Q: Which surface of the target does this nanobody cover?

A: It covers several strands and their neighbouring loops on a polymerase nucleotidyl transferase domain-containing protein from Vibrionaceae. All structures and outcomes here are model predictions, not experimental findings.

Q: The target sequence is: MPAIIDKLGLEHLPLQRQLIASCLKAFEKHEDVVAAVLVGSLAGGKGDRISDADILLLTRNAFHKKASHAYQEFESDKAIAYTLTSPINDTASFRKYLLEDLTSIEIHCVDLEEKVEIAKPFQVLFDKGEVIAARLTDKPAPKHKDFPVYDHGDEGLIWELFECIKWLSRGNNDLAKGYIKRLAAKLSSSTQEKASTNPA

The starting binder is: ELQLVESGGGLVQAGGSLTVSCAASGFTISENRLGWSRQAPGKERELVAYINILSNTGYEDTVKGRFTISRDNAKNTLYLQMNSLKPEDTAMYYCARFLFESFGAGYWGQGTQVTVSG

Computed backbone of the complex, before any changes:
């Protein structure tokens, strides 16, 4: 267990601690992985048994296009129920994992050429090149109550439904019901549009 | 080099309309989570409008029906059309590219000031 893990204030969340540590083990060894930052609720010491981990990796030399073996190493010793893999673009890649124990983690590899900004709460996991300080903002992450639905098409549906499960498990029934209604409306509209444009 | 450059802010009377624009370079806006956030003096930054890669949109409750987010993929530009403006809409408006649903990491422009007198 890397020493930084003990400084995150997540002693009550051993499964999430293990996921973060596993991400560091798979990625930190690579010279072109320059920094790692935990963002979101876990970075603030908040969260519960089913909270996801959000990890930003800053990379160079197009590592994001070459990262498949690092992602595969992270995956190799885990009971993964579902994986969402991003399209690789010029500056970034990501993978999002739902594990059978209902933990989840999203890992982004972002090229240093992208001017990514990091808002509170965050925790620096490592920084080999002193690249994090210039990216910090004093402004908190924006808040909103209304999330877009169907964010990654059909491949993302399990994640959207899992968010609803998390809300229900926390007693946030109206939030989950509202989200489900918006998602169902969007799926019905998309199906009707496809049927009208694909005559038999 | 990746850039988000906002423009189109200004002074407008209450009840008026304004469109702010965000020119993106170095990445393709149609492949990214994008949005508009605003920050008024002494307030937290809040997400007011969001558009995903499938062109699905979301809005903060206080702007629903008044604000419209859109994009022009040929110009690689994101827009926020703001109608029926109120003094409480006065804020610095930031174009953003988000990495996570928590909005804790992303790329933000320098902002454009919108001031609603009234």
């Amino acid at each position: 267990m890397p020493a930084i893990i003990d400084k995150l204030g997540l002693e009550h969340l051993p499964l999430q601690r293990q996921l973060i540590a596993s991400c560091l083990k798979a990625f930190e060894k690579h010279e072109d992985v320059v920094a790692a930052v935990l963002v979101g609720s876990l970075a603030g010491g908040k969260g519960d048994r089913i909270s996801d981990a959000d990890i930003l990796l800053l990379t160079r030399n197009a590592f994001h296009k070459k990262a498949s073996h690092a992602y595969q190493e992270f995956e190799s010793d885990k009971a993964i129920a579902y994986t969402l893999t991003s399209p690789i673009n010029d500056t970034a890649s990501f993978r999002k994992y739902l594990l059978e124990d209902l933990t989840s983690i999203e890992i982004h590899c972002v090229d240093l050429e992208e001017k990514v900004e990091i808002a509170k709460p965050f925790q620096v996991l490592f920084d080999k090149g002193e690249v994090i300080a210039a990216r910090l903002t004093d402004k908190p992450a924006p808040k909103h109550k209304d999330f877009p639905v169907y964010d990654h098409g059909d491949e993302g549906l399990i994640w959207e439904l899992f968010e609803c499960i998390k809300w229900l498990s926390r007693g946030n029934n109206d939030l989950a019901k509202g989200y489900i209604k918006r998602l169902a409306a969007k799926l019905s509209s998309s199906t009707q549009e496809k049927a009208s444009t694909n005559p038999a | 080099e990746l850039q988000l450059v906002e423009s189109g802010g200004g002074l407008v009377q209450a009840g008026g309309s304004l469109t702010v624009s965000c020119a993106a370079s170095g990445f393709t806006i149609s492949e990214n989570r994008l949005g508009w956030s605003r920050q008024a003096p002494g307030k937290e930054r809040e997400l007011v409008a969001y558009i995903n890669i499938l062109s699905n949109t979301g809005y903060e409750d206080t702007v629903k029906g008044r604000f419209t987010i859109s994009r022009d993929n040929a110009k690689n530009t994101l827009y926020l059309q703001m109608n029926s403006l109120k003094p409480e809409d006065t804020a610095m408006y930031y174009c953003a590219r988000f990495l996570f649903e928590s909005f804790g990491a992303g790329y933000w422009g320098q902002g454009t000031q919108v001031t609603v007198s009234g």

How are residues numbered?

A: Sequentially along each chain, without an antibody numbering scheme. Mutations are always in the binder, and each step starts from, and is compared with, the running best.

Q: What comes of p.Ile53Thr in CDR2 with p.Gly106Ala in CDR3?

A: Binder Ile53 grazes target Asp151 and His152, while binder Gly106 hydrogen-bonds backbone to backbone with target Glu117. The pair is predicted to be advantageous and becomes the running best. Those contacts stay the same, so they don't explain the gain.

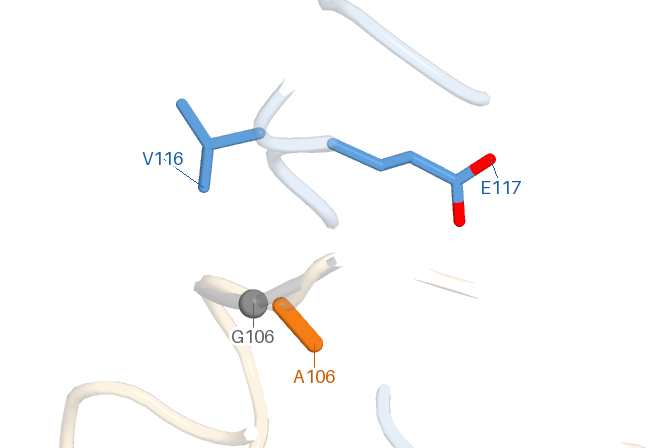
The p.Gly106Ala site, old residue gray and new orange, is shown with target Val116 and Glu117 in blue. Each close-up shows one of several predicted models, with close polar atoms joined by dashes; the text counts only contacts that most of the models share.

Q: What about p.Leu54Ser, p.Arg97His, p.Phe103Ile and p.Gly104Val?

A: In CDR2, Leu54 rests against target Tyr150 and Asp151. In CDR3, Arg97 bonds with target Thr91 and Glu114, Phe103 meets target Pro142 and His144, and Gly104 pairs with target Ala119's backbone. The step is predicted to be damaging. The binder shifts, its Ile103 meets target Asp54, and its Ser54 finds no lasting partner. The salt bridge to target Glu114 becomes a hydrogen bond, one of several possible causes.

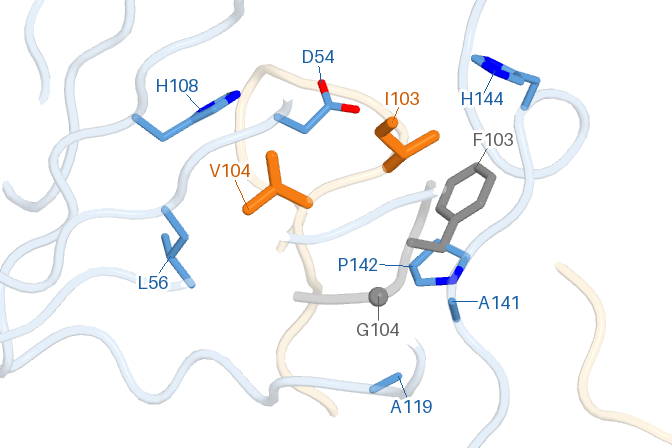
Mutations p.Phe103Ile and p.Gly104Val appear with target Asp54, Ala119, Pro142 and His144.

Q: And p.Glu31Gln, p.Thr53Glu, p.Gly58Arg and p.Tyr107Asp?

A: Binder Tyr107 lies against target Lys115; the others only skim the surface. This combination is predicted to be damaging. Binder Arg58 reaches target Pro148 through Tyr150, but the pose moves and binder Asp107 sits near target Glu114. Repulsion there may offset the added contacts.

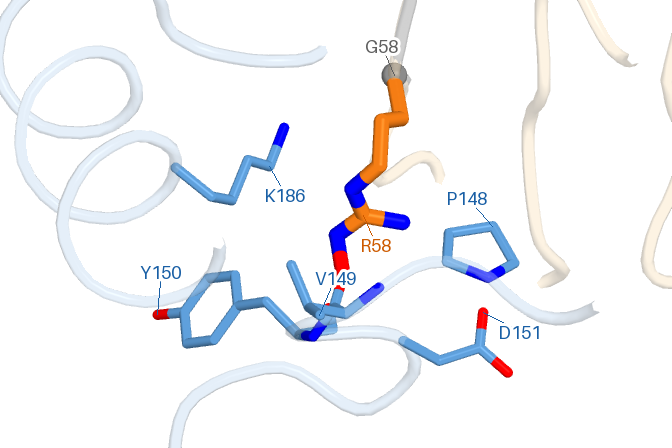
With the old binder overlaid on the new pose, p.Gly58Arg appears beside target Pro148, Val149 and Tyr150.

Q: How do p.Leu54Asp and p.Gly104Ser fare?

A: Binder Leu54 contacts target Tyr150 and Asp151, and binder Gly104 bonds to target Ala119. Replacing both is predicted to be severely damaging. No reliable arrangement emerges; an acid beside target Asp151 might be unfavorable, but neither mutation is isolated.

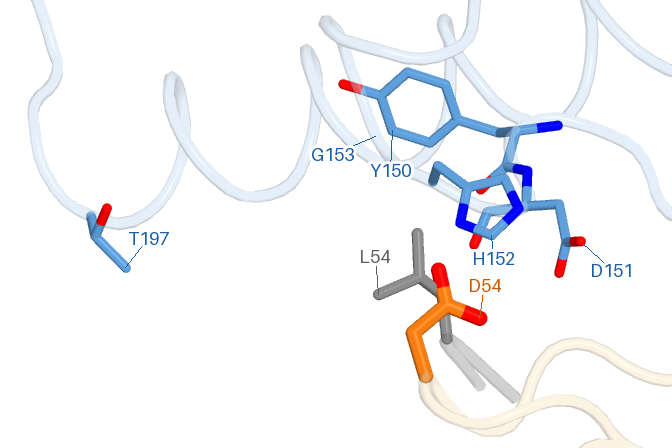
Mutation p.Leu54Asp is drawn with target Tyr150 through Gly153.

Q: What does p.Leu54Gly do alone?

A: It removes the side chain lying against target Tyr150 and Asp151, and is predicted to be damaging. Glycine keeps no consistent contact, suggesting that this position needs enough bulk to reach the target loop.

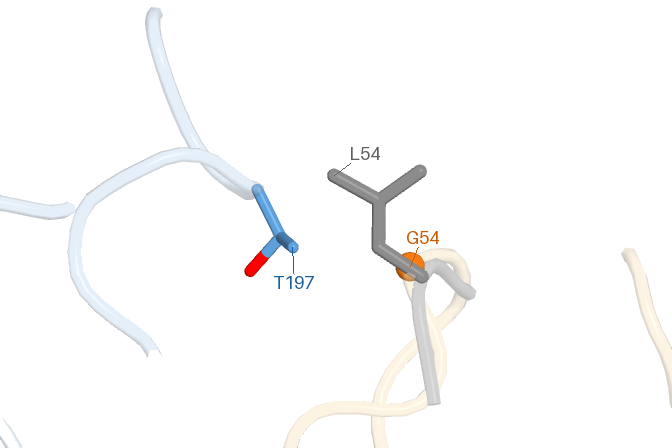
Mutation p.Leu54Gly appears with target Thr197, the old binder superimposed on the new pose.

Q: What of p.Gly26Ser, p.Arg97Val, p.Leu99Phe and p.Ala105Trp?

A: Binder Arg97 salt-bridges target Glu114, binder Leu99's backbone bonds to target His108, and the other two make marginal contact. The predicted effect is heavily damaging, leaving the binder's placement uncertain. Lost charge pairing or crowding by the aromatic rings could be responsible.

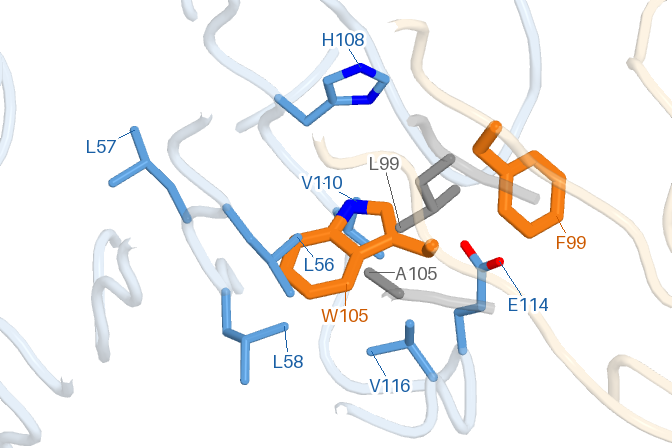
Mutations p.Ala105Trp and p.Leu99Phe, laid onto the earlier pose, appear with target Leu56, His108, Val110 and Val116.

Q: And p.Phe103Thr by itself?

A: The binder's ring sits against target Pro142 and His144. Its replacement is predicted to be damaging. Threonine hydrogen-bonds to that proline's backbone, which apparently fails to repay the lost nonpolar packing.

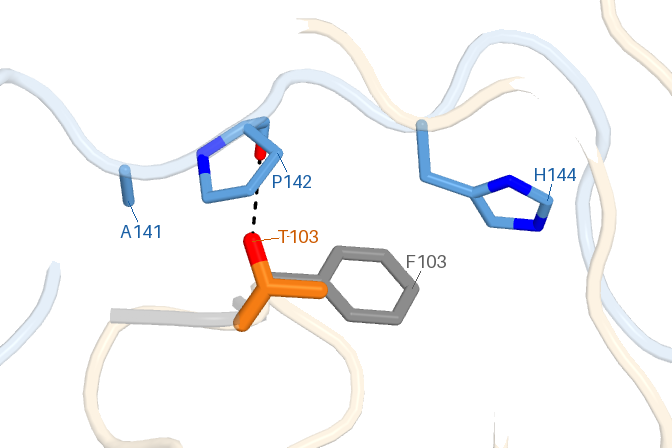
Target Ala141, Pro142 and His144 accompany p.Phe103Thr.

Q: What happens with p.Glu31Val, p.Asn56Leu, p.Glu101Tyr and p.Phe103Gln?

A: Binder Glu31 brushes target Asn89, Asn56 bonds to target Val149 and Lys186, Glu101 lies near target Asp151, and Phe103 covers target Pro142. The step is predicted to be strongly damaging. With no dependable pose, lost hydrogen bonds and packing are only candidate explanations.

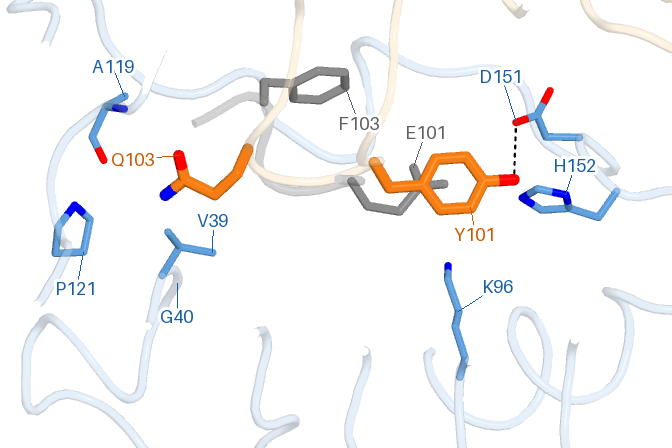
Mutations p.Glu101Tyr and p.Phe103Gln are shown with target Val39, Lys96, Ala119 and Asp151.

Q: How about the reversion p.Thr53Ile with p.Leu54Ser?

A: Binder Thr53 lightly meets the target loop around Asp151, where binder Leu54 nestles. Together the mutations are predicted to be damaging. The pose shifts and neither new residue holds a contact, consistent with a cost for shortening binder position 54.

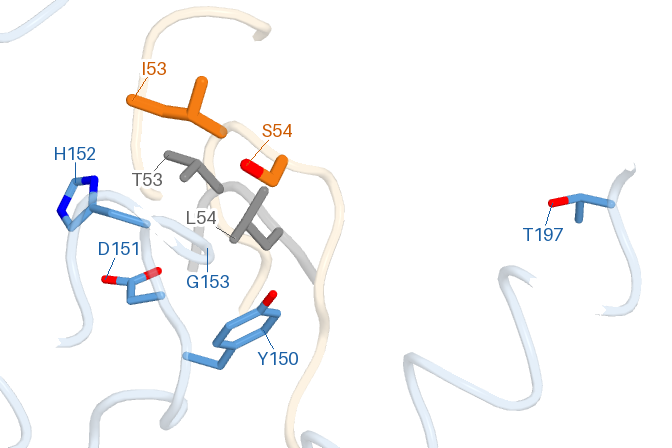
Target Tyr150 through Gly153 are drawn with p.Leu54Ser and p.Thr53Ile.

Q: What about p.Glu31Tyr, p.Glu101Arg, p.Ser102Asp and p.Phe103Leu?

A: Binder Glu31 and Ser102 make glancing contacts, Glu101 faces the like charge of target Asp151, and Phe103 meets target Pro142 and His144. This step is predicted to be highly advantageous, and all four mutations enter the running best.

Binder Arg101 salt-bridges target Glu163 and lies against target Phe147 and Tyr179. Binder Tyr31 meets target Pro87, and binder Leu103 retains target Pro142, although binder Asp102 approaches the acidic target Asp54. The charge reversal plausibly helps by turning repulsion into attraction, but its share cannot be separated.

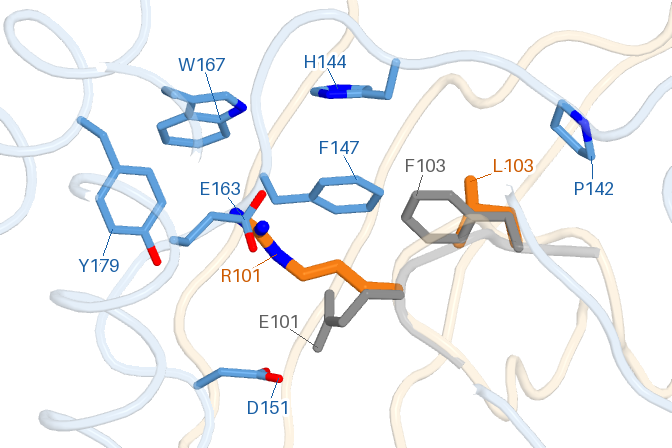
Mutations p.Glu101Arg and p.Phe103Leu appear with target Pro142, Phe147, Asp151, Glu163 and Tyr179.

Q: What follows from p.Tyr50Trp and p.Ala105Glu?

A: Binder Tyr50 leans on target Pro148, and binder Ala105 skims target Leu56, Val116 and Glu117. The pair is predicted to be very damaging, with no trustworthy pose. Extra bulk, or an acid near target Glu117, may be to blame.

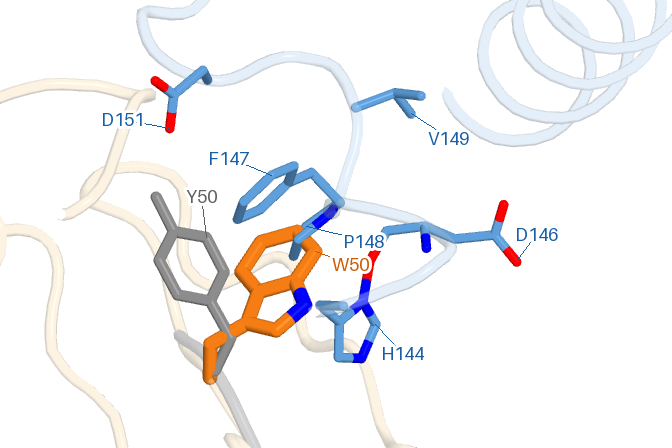
Overlaid on the earlier pose, p.Tyr50Trp is shown with target His144, Phe147 and Pro148.

Q: And p.Leu54His?

A: Binder Leu54 now contacts target Tyr150, His152 and Gly153. Histidine is predicted to be advantageous and joins the running best. It stays against target Tyr150 and Gly153, while binder Thr53 settles onto target Asp151. A polar ring may suit this loop while supplying bulk that glycine, serine and aspartate lack.

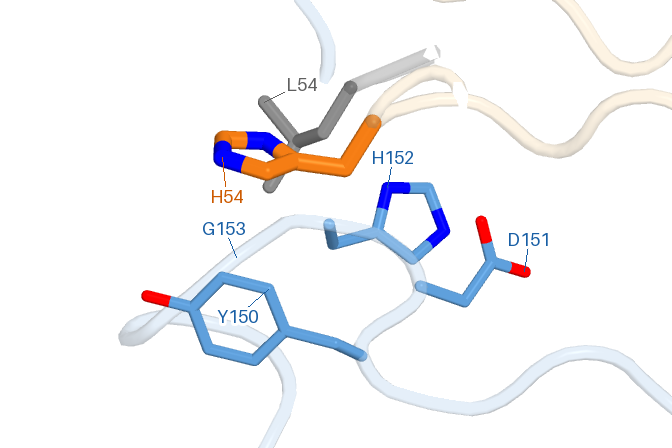
Mutation p.Leu54His is shown beside target Tyr150, Asp151, His152 and Gly153.

Q: How does p.Ala105Gln compare?

A: Binder Ala105 only just reaches target Val116 and Glu117. Glutamine is predicted to be damaging. It gains contact with target Val39 and Ile118, but binder Thr28 and Asn52 lose hydrogen bonds, so accommodating it may disturb the fit elsewhere.

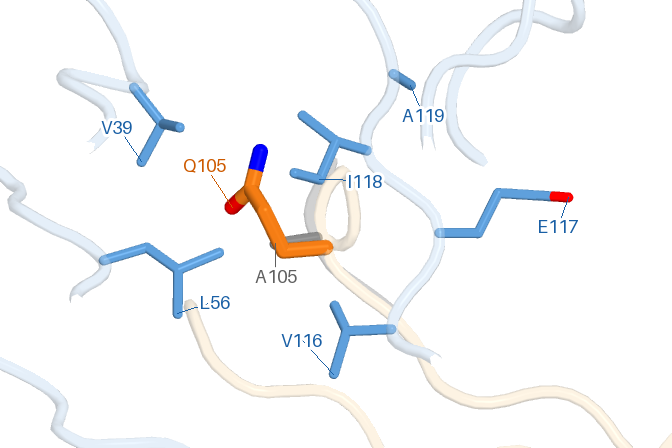
Target Val39, Val116, Glu117 and Ile118 are drawn with p.Ala105Gln.

Q: What of p.Asn52Tyr, p.Gly58Met, p.Leu99Asn and p.Leu103Tyr?

A: Binder Asn52 bonds to the target backbone at Pro148 and Val149, with binder Gly58 nearby. Binder Leu99 sits among target Leu56, Val110 and Val116, and binder Leu103 against target Pro142. The set is predicted to be severely damaging. No credible pose remains, perhaps because three side chains grow and another turns polar in greasy surroundings.

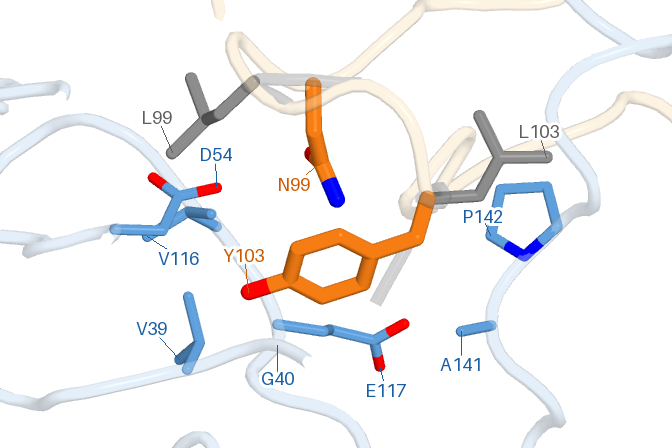
Mutations p.Leu103Tyr and p.Leu99Asn appear with target Val39, Asp54, Val116 and Pro142.

Q: What do p.Arg33His and p.Arg101Lys do?

A: Binder Arg33, in CDR1, salt-bridges target Asp151, as binder Arg101 does target Glu163. Exchanging them is predicted to be greatly damaging. Binder His33 still touches target Asp151, and binder Lys101 hydrogen-bonds to target Pro148 and Tyr179, but the salt bridges disappear. Arginine's reach and geometry may matter beyond its charge.

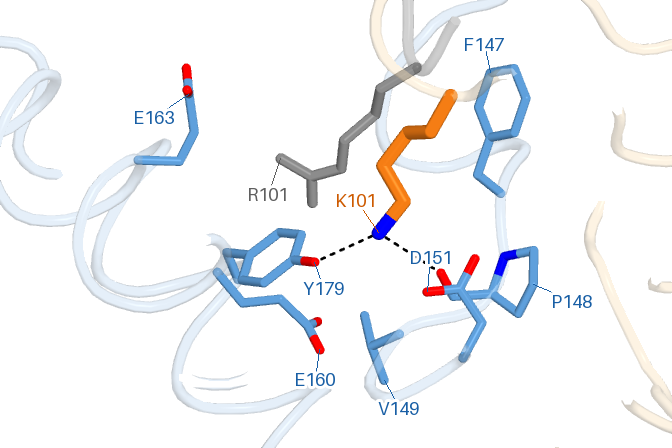
Mutation p.Arg101Lys is drawn with target Phe147, Pro148, Glu163 and Tyr179.

Q: And p.Asn52Ser?

A: Binder Asn52 bonds to the backbone of target Pro148 and Val149 and touches target Asp151. Serine is predicted to be tolerated, essentially neutral, so the running best keeps asparagine. Serine retains only the aspartate contact, suggesting those backbone bonds are dispensable.

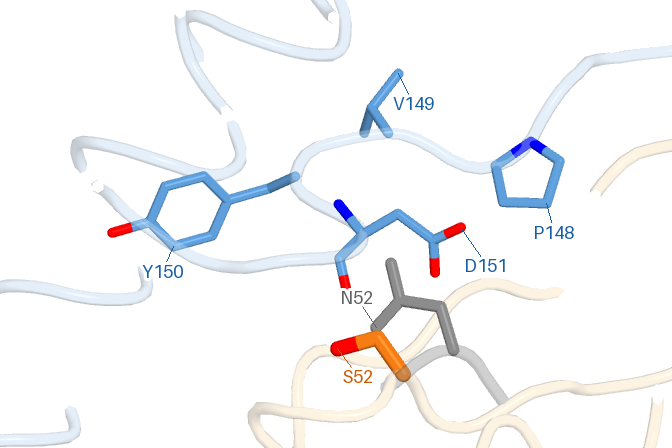
Target Pro148 through Asp151 appear with p.Asn52Ser.

Q: How do p.Tyr50Asn and p.Leu99Asn fare?

A: Binder Tyr50 lies against target His144 and Pro148, and binder Leu99 against target Leu56, Val110 and Val116. The predicted outcome is strongly damaging, and the binder cannot be placed reliably. Small polar side chains probably sacrifice packing at one or both sites.

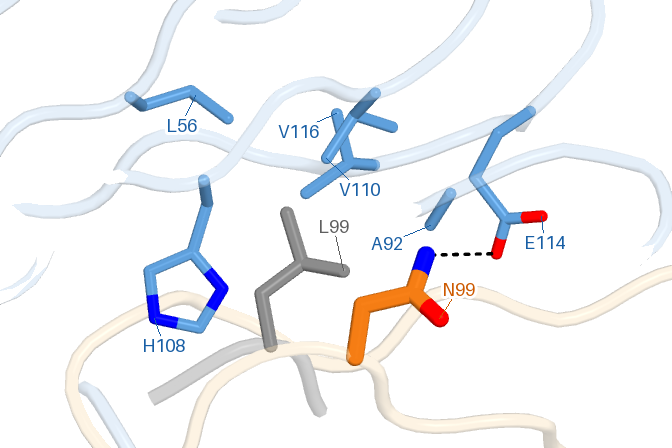
Mutation p.Leu99Asn is shown with target Leu56, His108, Val110 and Val116.

Q: Which design is best overall?

A: The one carrying p.Glu31Tyr, p.Ile53Thr, p.Leu54His, p.Glu101Arg, p.Ser102Asp, p.Phe103Leu and p.Gly106Ala. It is predicted to be far better than the start, with a confidently modelled interface.

Its sequence is: ELQLVESGGGLVQAGGSLTVSCAASGFTISYNRLGWSRQAPGKERELVAYINTHSNTGYEDTVKGRFTISRDNAKNTLYLQMNSLKPEDTAMYYCARFLFRDLGAAYWGQGTQVTVSG

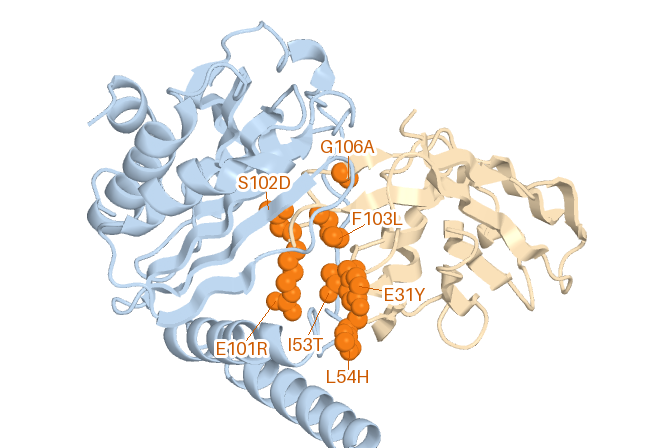
The whole complex shows the target in pale blue, the binder in pale orange and side chains differing from the start as orange spheres.

Q: What does this target want from a binder?

A: The predictions favor a hydrophobic CDR3 on the target's strands. Binder Leu99 meets target Leu56, Val110 and Val116, while binder Phe100, never varied, covers target Val39 and His108. Small residues at binder positions 104 and 106 pair with the backbone of target Ala119 and Glu117, and a nonpolar side chain at binder position 103 suits target Pro142.

Around that core, they favor arginines at binder positions 33 and 101, facing target Asp151 and Glu163, and keep binder Arg97 by target Glu114 and binder Tyr50 on target Pro148, though the evidence for these comes from combined mutations. Single mutations support histidine at binder position 54, against target Tyr150, and allow asparagine or serine at 52.

They disfavor shrinking binder position 54, enlarging 105 or putting threonine at 103 and, less certainly, making 99 polar. New local contacts are no guarantee of a predicted gain when others are lost across the interface.